A nanobody against Deferribacter acylphosphatase

The starting design is a nanobody that sits against a largely helical patch of acylphosphatase from Deferribacter, using its three CDRs and part of its framework. The structures and binding changes described here are computational predictions, not observations.

Target: MYKRLHAVVFGKVQGVGYRAFIYDKALSLGLKGFVKNLPDGTVEIEAEGDEIYLFQLLDKAKKGTPLTNVTNVDFKIYDDLKGYTTFKIAY

Starting nanobody: QVQLQESGGGLVQAGGSLRLSCAASGTTISRYFTGWYRQAPGKEREFVATILGTGTTFYADSVKGRFTISRDNAKNTVYLQMNSLKPEDTAVYYCAVAGKVVRRPGSSTRYWGQGTQVTVSS

The two are predicted to dock like this:
């Protein structure tokens, strides 16, 4: 089932290589969308693809890397698609 | 070859509890996506809960705090503990397992059980 994931990641997640980590995982999972720092210190992820791989991306997002400290991930899965064709780091 | 058998559904009063089981054969549930979906009459099938190969769990907002997904790898079985049940939880509950998919979008194999009915009366 091709779905759209929207997630907001909380914690020590900006300025620590987190977006590059998400970018790499999203590419390896064949997902399309973006990852972006928000002004409030959180990270926004939007990804489209098979919901199986959306949940795998969420798993990676929740774990992060040793340089990060993820305290929470708020997410929702939608049926409506925006039609992304690439995955990018957005600003 | 992949077969999923749900059990544990039934009729229960609001506020009650049920435990669903999904026994799998022909695949190893601990490797990939394993989870529960539900479908109420007249509605589309919706996500309920998942436990990933790493043990990470995710829940739909409507069940968070009330439902718990777990698994027993020795029995190749996934469970859904449903507490504080509400009439709106009434649905057919489906177990799902996803097969391996490599880096190609739109390429996946998912297996479904036949479903088990859960009915919550007021």
């Amino acid at each position: 089932m091709y779905k759209r994931l929207h997630a907001v990641v909380f914690g020590k997640v900006q300025g620590v290589g987190y977006r590059a980590f998400i970018y790499d995982k999203a590419l390896s999972l064949g997902l399309k969308g973006f990852v972006k720092n928000l002004p409030d210190g959180t990270v926004e992820i939007e990804a489209e693809g098979d919901e199986i791989y959306l949940f795998q991306l969420l798993d990676k997002a929740k774990k992060g890397t040793p340089l990060t400290n993820v305290t929470n991930v708020d997410f929702k899965i939608y049926d409506d698609l925006k039609g992304y064709t690439t995955f990018k780091i957005a600003y | 070859q992949v077969q999923l058998q749900e059990s544990g559904g039934g009729l229960v009063q609001a506020g009650g509890s049920l435990r669903l089981s999904c026994a799998a054969s022909g695949t190893t549930i601990s490797r990939y996506f394993t989870g529960w979906y539900r479908q109420a009459p007249g509605k589309e099938r919706e996500f309920v809960a998942t436990i990933l190969g790493t043990g990470t769990t995710f829940y739909a907002d409507s069940v968070k705090g009330r439902f718990t997904i777990s698994r027993d790898n020795a029995k190749n079985t996934v469970y859904l503990q449903m507490n504080s049940l509400k009439p709106e939880d009434t649905a057919v509950y489906y177990c799902a397992v996803a097969g391996k998919v490599v880096r190609r979008p739109g390429s996946s194999t998912r297996y479904w059980g036949q479903g088990t009915q859960v009915t919550v009366s007021s």

Numbering is sequential along each chain, with no antibody scheme. The binder's F47, T50, L52 and F58 gather around target F55, while its F33, A98 and R110 rest on target I52. Among the polar contacts, binder T54 and T56 hydrogen-bond to target D59, framework Y37 bonds to target E51, and R110 forms a salt bridge with target D50. Each candidate is made from, and compared with, the best design so far, the parent.

The first mutation is T54D in CDR2, where threonine bonds to target D59 and touches K63. If it is applied, predicted binding goes down. No reliable pose emerges, plausibly because a carboxylate now faces another carboxylate.

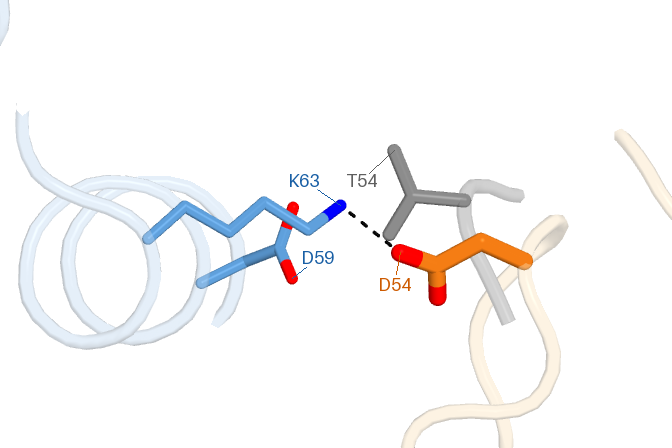
T54D near target D59 and K63, with the old side chain gray, the new one orange and target residues blue. In every panel, a dashed line is a polar contact in that particular model; the text counts only contacts that most of the models share.

L52M with R110P changes both the leucine lying on target F55 and D59 and the arginine paired with target D50. Modelled binding deteriorates. The complex is uncertain, and either mutation could be responsible.

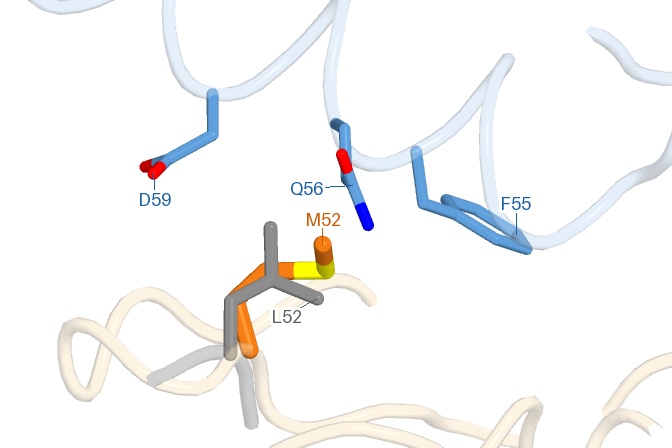
L52M beside target F55, Q56 and D59.

S108R with R110V replaces a CDR3 serine lacking steady contacts, along with that same arginine. When they are introduced, predicted binding is greatly weakened. There is no dependable pose to inspect, but an arginine at 108 apparently cannot stand in for the one removed.

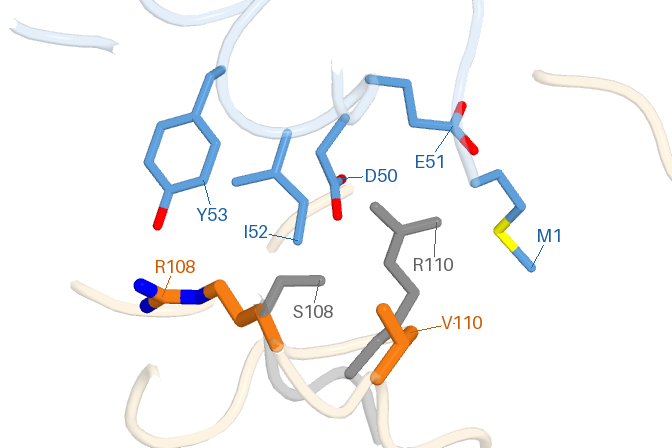
S108R and R110V laid onto the parent's pose, near target D50, E51, I52 and Y53.

V101G with R110L alters the valine touching target Y53 and again replaces the arginine. For this pair, computed binding is about steady, and the parent stays. G101 makes no lasting contact, while L110 still rests on target I52, so the salt bridge seems dispensable here.

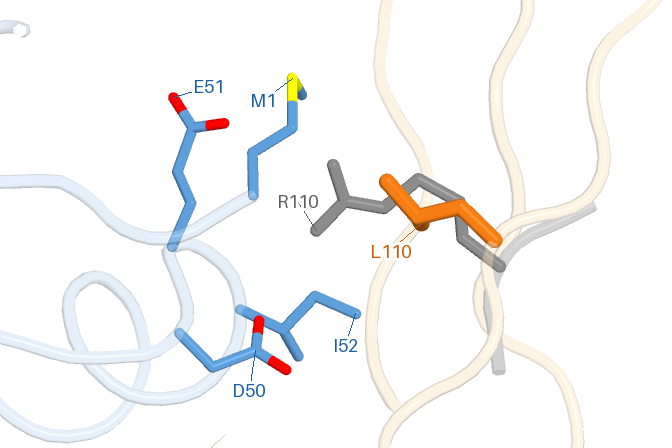
R110L with target M1, D50, E51 and I52.

T57S changes a CDR2 threonine with no regular partner, and the accompanying R110D reverses the charge facing target D50. Together they reduce predicted binding. The model cannot place the binder with confidence; repulsion between the aspartates is a reasonable suspect, though it is not tested alone.

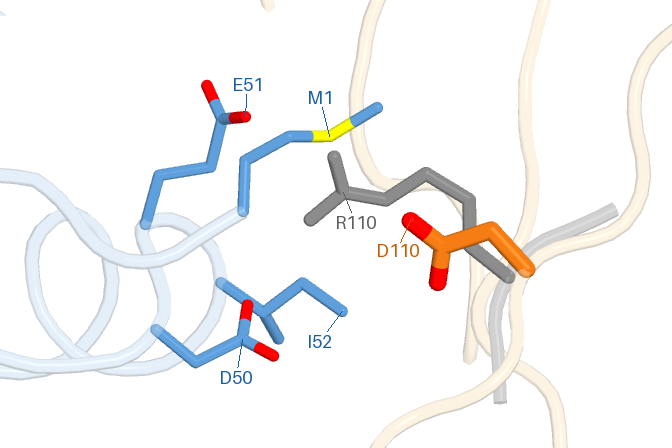
R110D laid onto the parent's pose, near target D50, E51 and I52.

Y59I replaces a CDR2 tyrosine that has no steady hold on the target. With this mutation, binding is expected to stay flat. Isoleucine finds no partner either, which probably explains the indifference, and it is not kept.

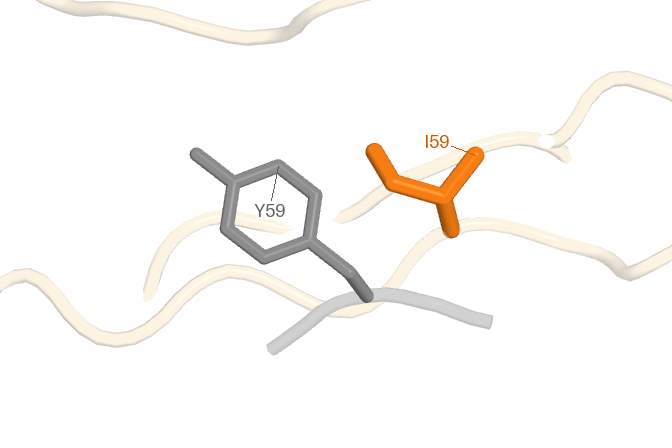
Y59I, with no target residue near enough to draw.

L52R puts a charge where leucine lies against target F55 and D59. Predicted binding deteriorates sharply, leaving no convincing pose. Arginine could in principle pair with the aspartate, but its long, charged side chain probably fits poorly beside the phenyl ring.

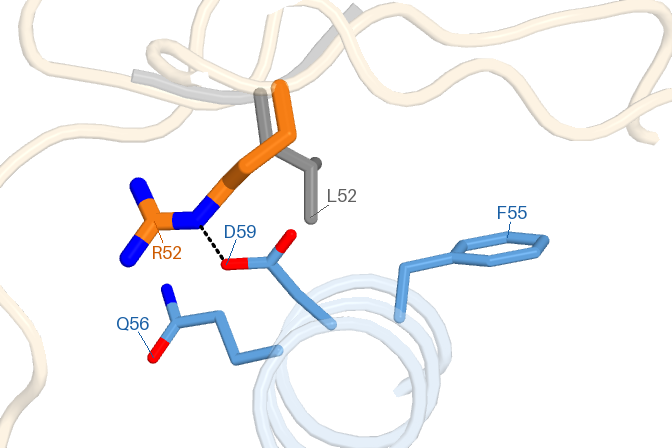
L52R beside target F55, Q56 and D59.

F33E exchanges the CDR1 ring resting on target I52 for an acid. Modelled binding is left essentially unchanged, and the parent stands. Glutamate only grazes target I52 and F55, and binder T54 stops packing against target D59. A new backbone hydrogen bond from binder S107 to target Y53 may compensate.

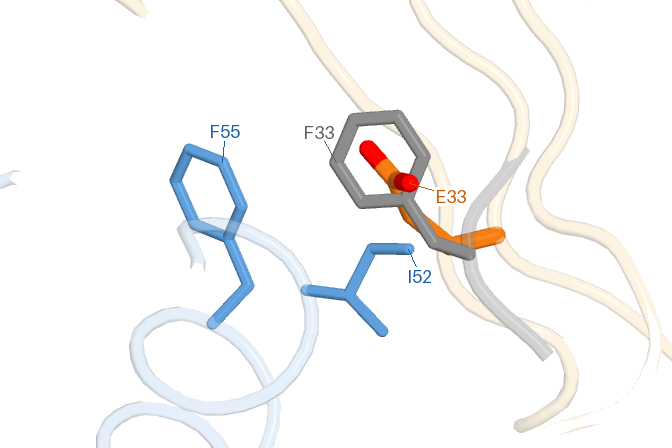
F33E with target I52 and F55.

F33V trades the same ring on target I52 for a small branched group. Predicted binding is again steady, and valine is not adopted. It touches target I52, F55 and Q56. The backbone of binder T109 gains a hydrogen bond to target Y53 while binder T56 loses its bond to target D59, perhaps an even exchange.

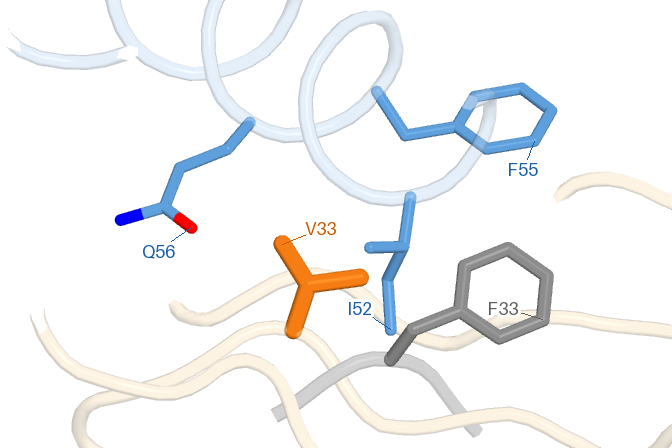
F33V with target I52, F55 and Q56.

F33E now comes with F58M, which removes a ring spanning target F55, L58, K62 and F75. The pair strongly reduces computed binding, and the pose is unresolved. Since F33E alone is neutral, losing the broad aromatic face at 58 is the likelier cause, although the mutations may interact.

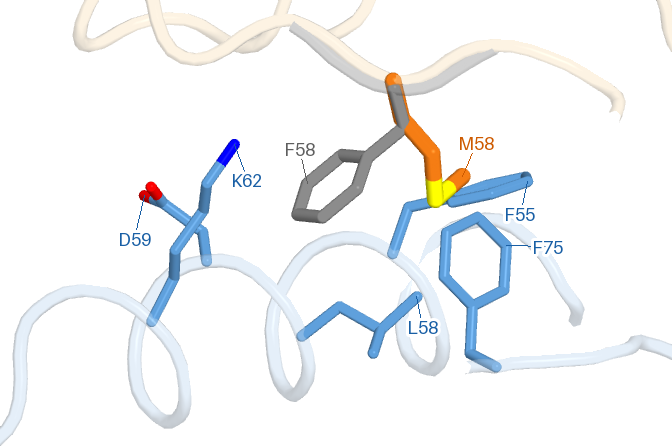
F58M laid onto the parent's pose, among target F55, L58, D59, K62 and F75.

R110W places an indole where arginine meets target D50 and I52. If it is applied, predicted binding goes up, and this becomes the parent. Tryptophan hydrogen-bonds to target D50 and lies against both D50 and E51. Combining a donor with a wide surface seems to outweigh the packing lost between binder T54 and target D59, and between binder V101 and target Y53.

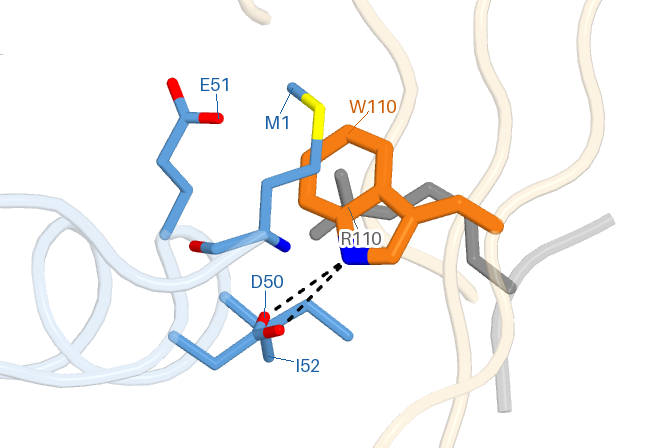
R110W with target M1, D50, E51 and I52.

F58V with G106T shrinks the ring now contacting target F55, L58, D59 and F75, and enlarges a glycine brushing target Y53. Modelled binding deteriorates badly, with no trustworthy pose. This again suggests that F58 matters, though losing the glycine could also disturb CDR3.

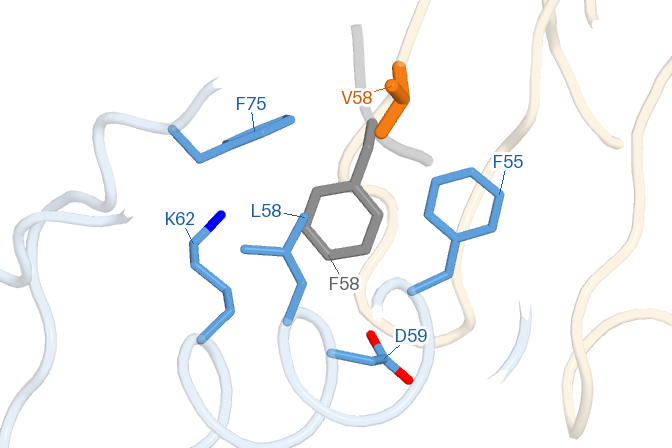
F58V among target F55, L58, D59, K62 and F75.

T50E with S107G changes a threonine against target F55 and a serine skimming target Y53. When both are introduced, predicted binding is much weakened. The placement is uncertain; burying an acid against the phenyl ring would be costly, but a looser CDR3 may contribute.

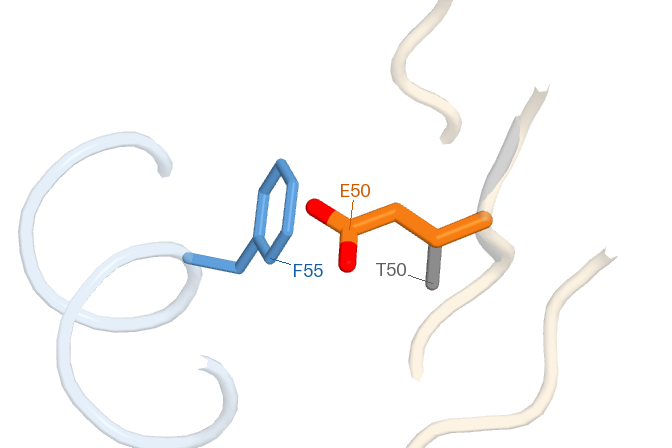
T50E laid onto the parent's pose, next to target F55.

S108D replaces a serine that, in this parent, hydrogen-bonds to target D50. For this mutation, computed binding is far lower. No clear pose remains, probably because a donor has become a like charge beside the target's aspartate.

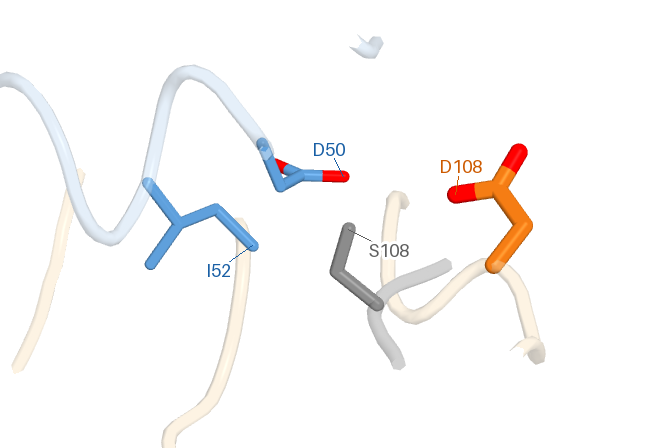
S108D near target D50 and I52.

F33Y with L52F enlarges two neighbours of target F55, the first also touching target I52 and the second D59. The combination greatly reduces predicted binding. Crowding is plausible, but there is no reliable complex to confirm it, and neither mutation is isolated.

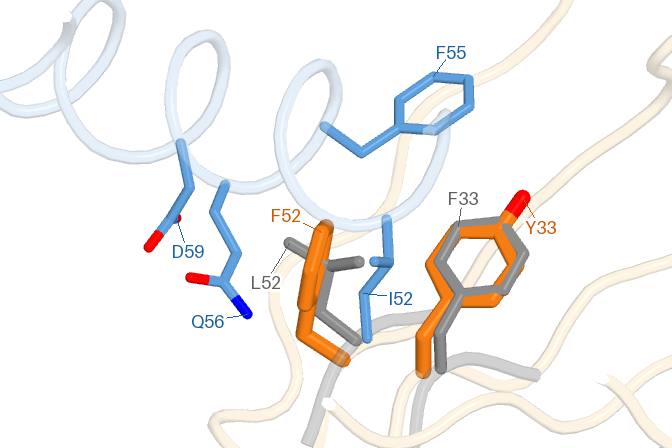
L52F and F33Y with target I52, F55, Q56 and D59.

G99R adds a long side chain to a CDR3 position that only just reaches target I52. With it, binding is predicted to go up, and it is carried forward. Arginine itself still only grazes I52, but neighbouring binder K100 gains a hydrogen bond to target Q56. The benefit may therefore be indirect, through the loop's conformation.

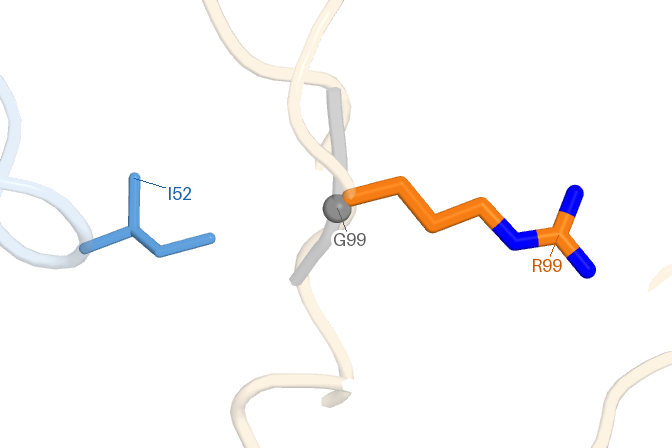
G99R near target I52.

W110Y puts a smaller aromatic in place of the indole that bonds to target D50 and touches E51. Modelled binding deteriorates. Tyrosine bonds to and lies against target D50 and also bonds to the backbone of target M1, while binder F47 loses contact with target F75. The added hydrogen bond apparently does not make up for the altered packing.

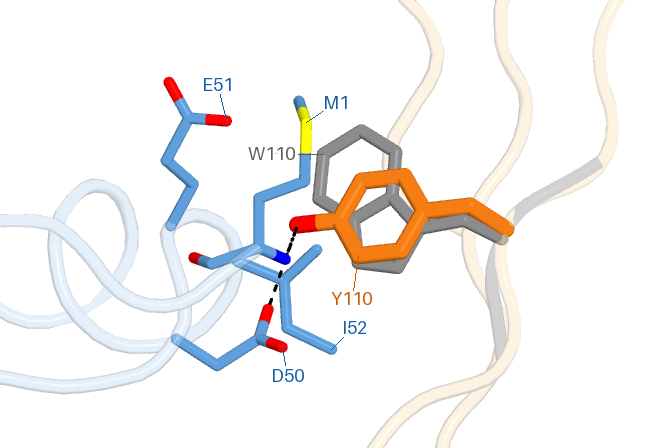
W110Y with target M1, D50, E51 and I52.

W110N replaces that same indole with a small amide. When it is introduced, predicted binding is weakened. Asparagine bonds to target D50 and Y53 and touches I52, and the pose shifts. Binder F33, Y37 and A98 gain contacts with target Q56, I52 and Y53 respectively, and binder E44 escapes the like charge of target D79. However, binder F47 leaves target F75 and binder T56 loses its bond to target D59. The indole may help hold a more favorable seating.

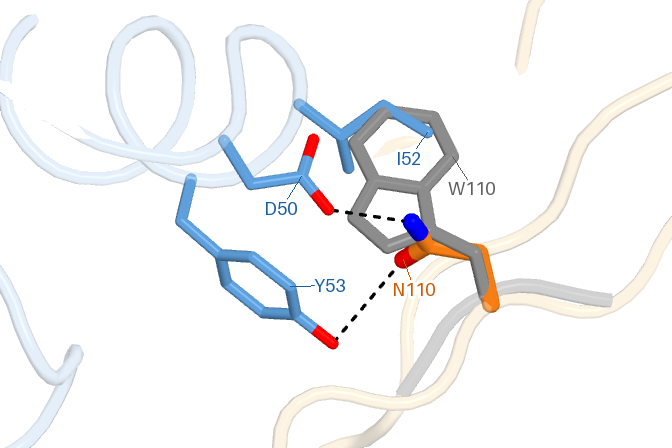
W110N near target D50, I52 and Y53, with the parent laid onto the new pose.

T54N with S108A changes two hydroxyl-bearing residues, bonded to target D59 and D50 respectively. For this pair, predicted binding is higher, and both are kept. N54 preserves the bond to D59, while A108 gives up its bond and rests against D50, as binder W110 now does too. Closer packing there may be the reason, but neither mutation can be credited alone.

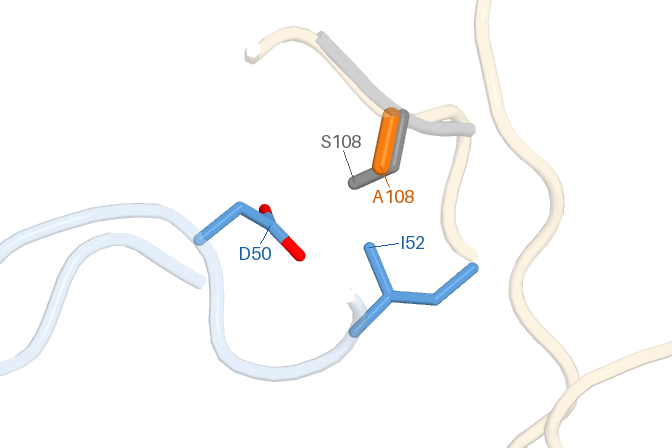
S108A near target D50 and I52.

The best design overall carries T54N, G99R, S108A and R110W. It has a confidently modelled interface and is predicted to bind far better than the start.

Final nanobody: QVQLQESGGGLVQAGGSLRLSCAASGTTISRYFTGWYRQAPGKEREFVATILGNGTTFYADSVKGRFTISRDNAKNTVYLQMNSLKPEDTAVYYCAVARKVVRRPGSATWYWGQGTQVTVSS

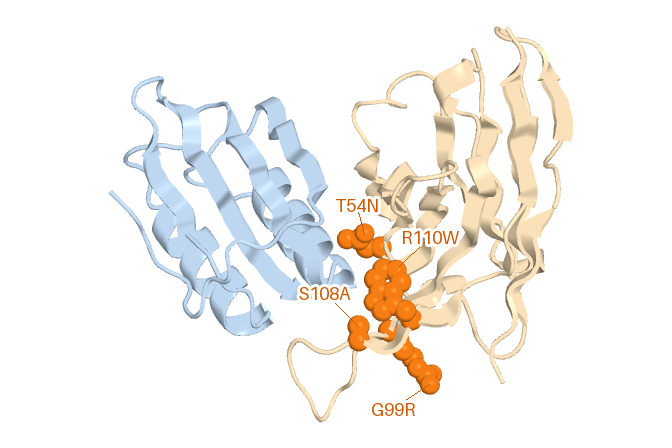
The whole final complex, target pale blue and binder pale orange, with side chains that differ from the start as orange spheres.

The predictions favor a close-fitting, uncharged cradle for target F55, built from binder F33, F47, T50, L52 and F58. Position 33 tolerates valine or glutamate, but every candidate altering 50, 52 or 58 does worse, albeit mostly alongside a second mutation. Threonine, leucine and phenylalanine remain the supported choices there.

Around that core, the target's acids appear to want neutral hydrogen-bond donors: binder N54 and T56 for D59, Y37 for E51, and W110 for D50. Tryptophan at 110 does better than arginine, tyrosine or asparagine. Elsewhere in CDR3, the predictions favor a small neutral residue at 108 and arginine at 99, with K100 reaching target Q56. They argue against acids facing target D50 or D59, against charge or extra bulk at binder 50 and 52, and against giving up broad aromatic packing merely to add hydrogen bonds.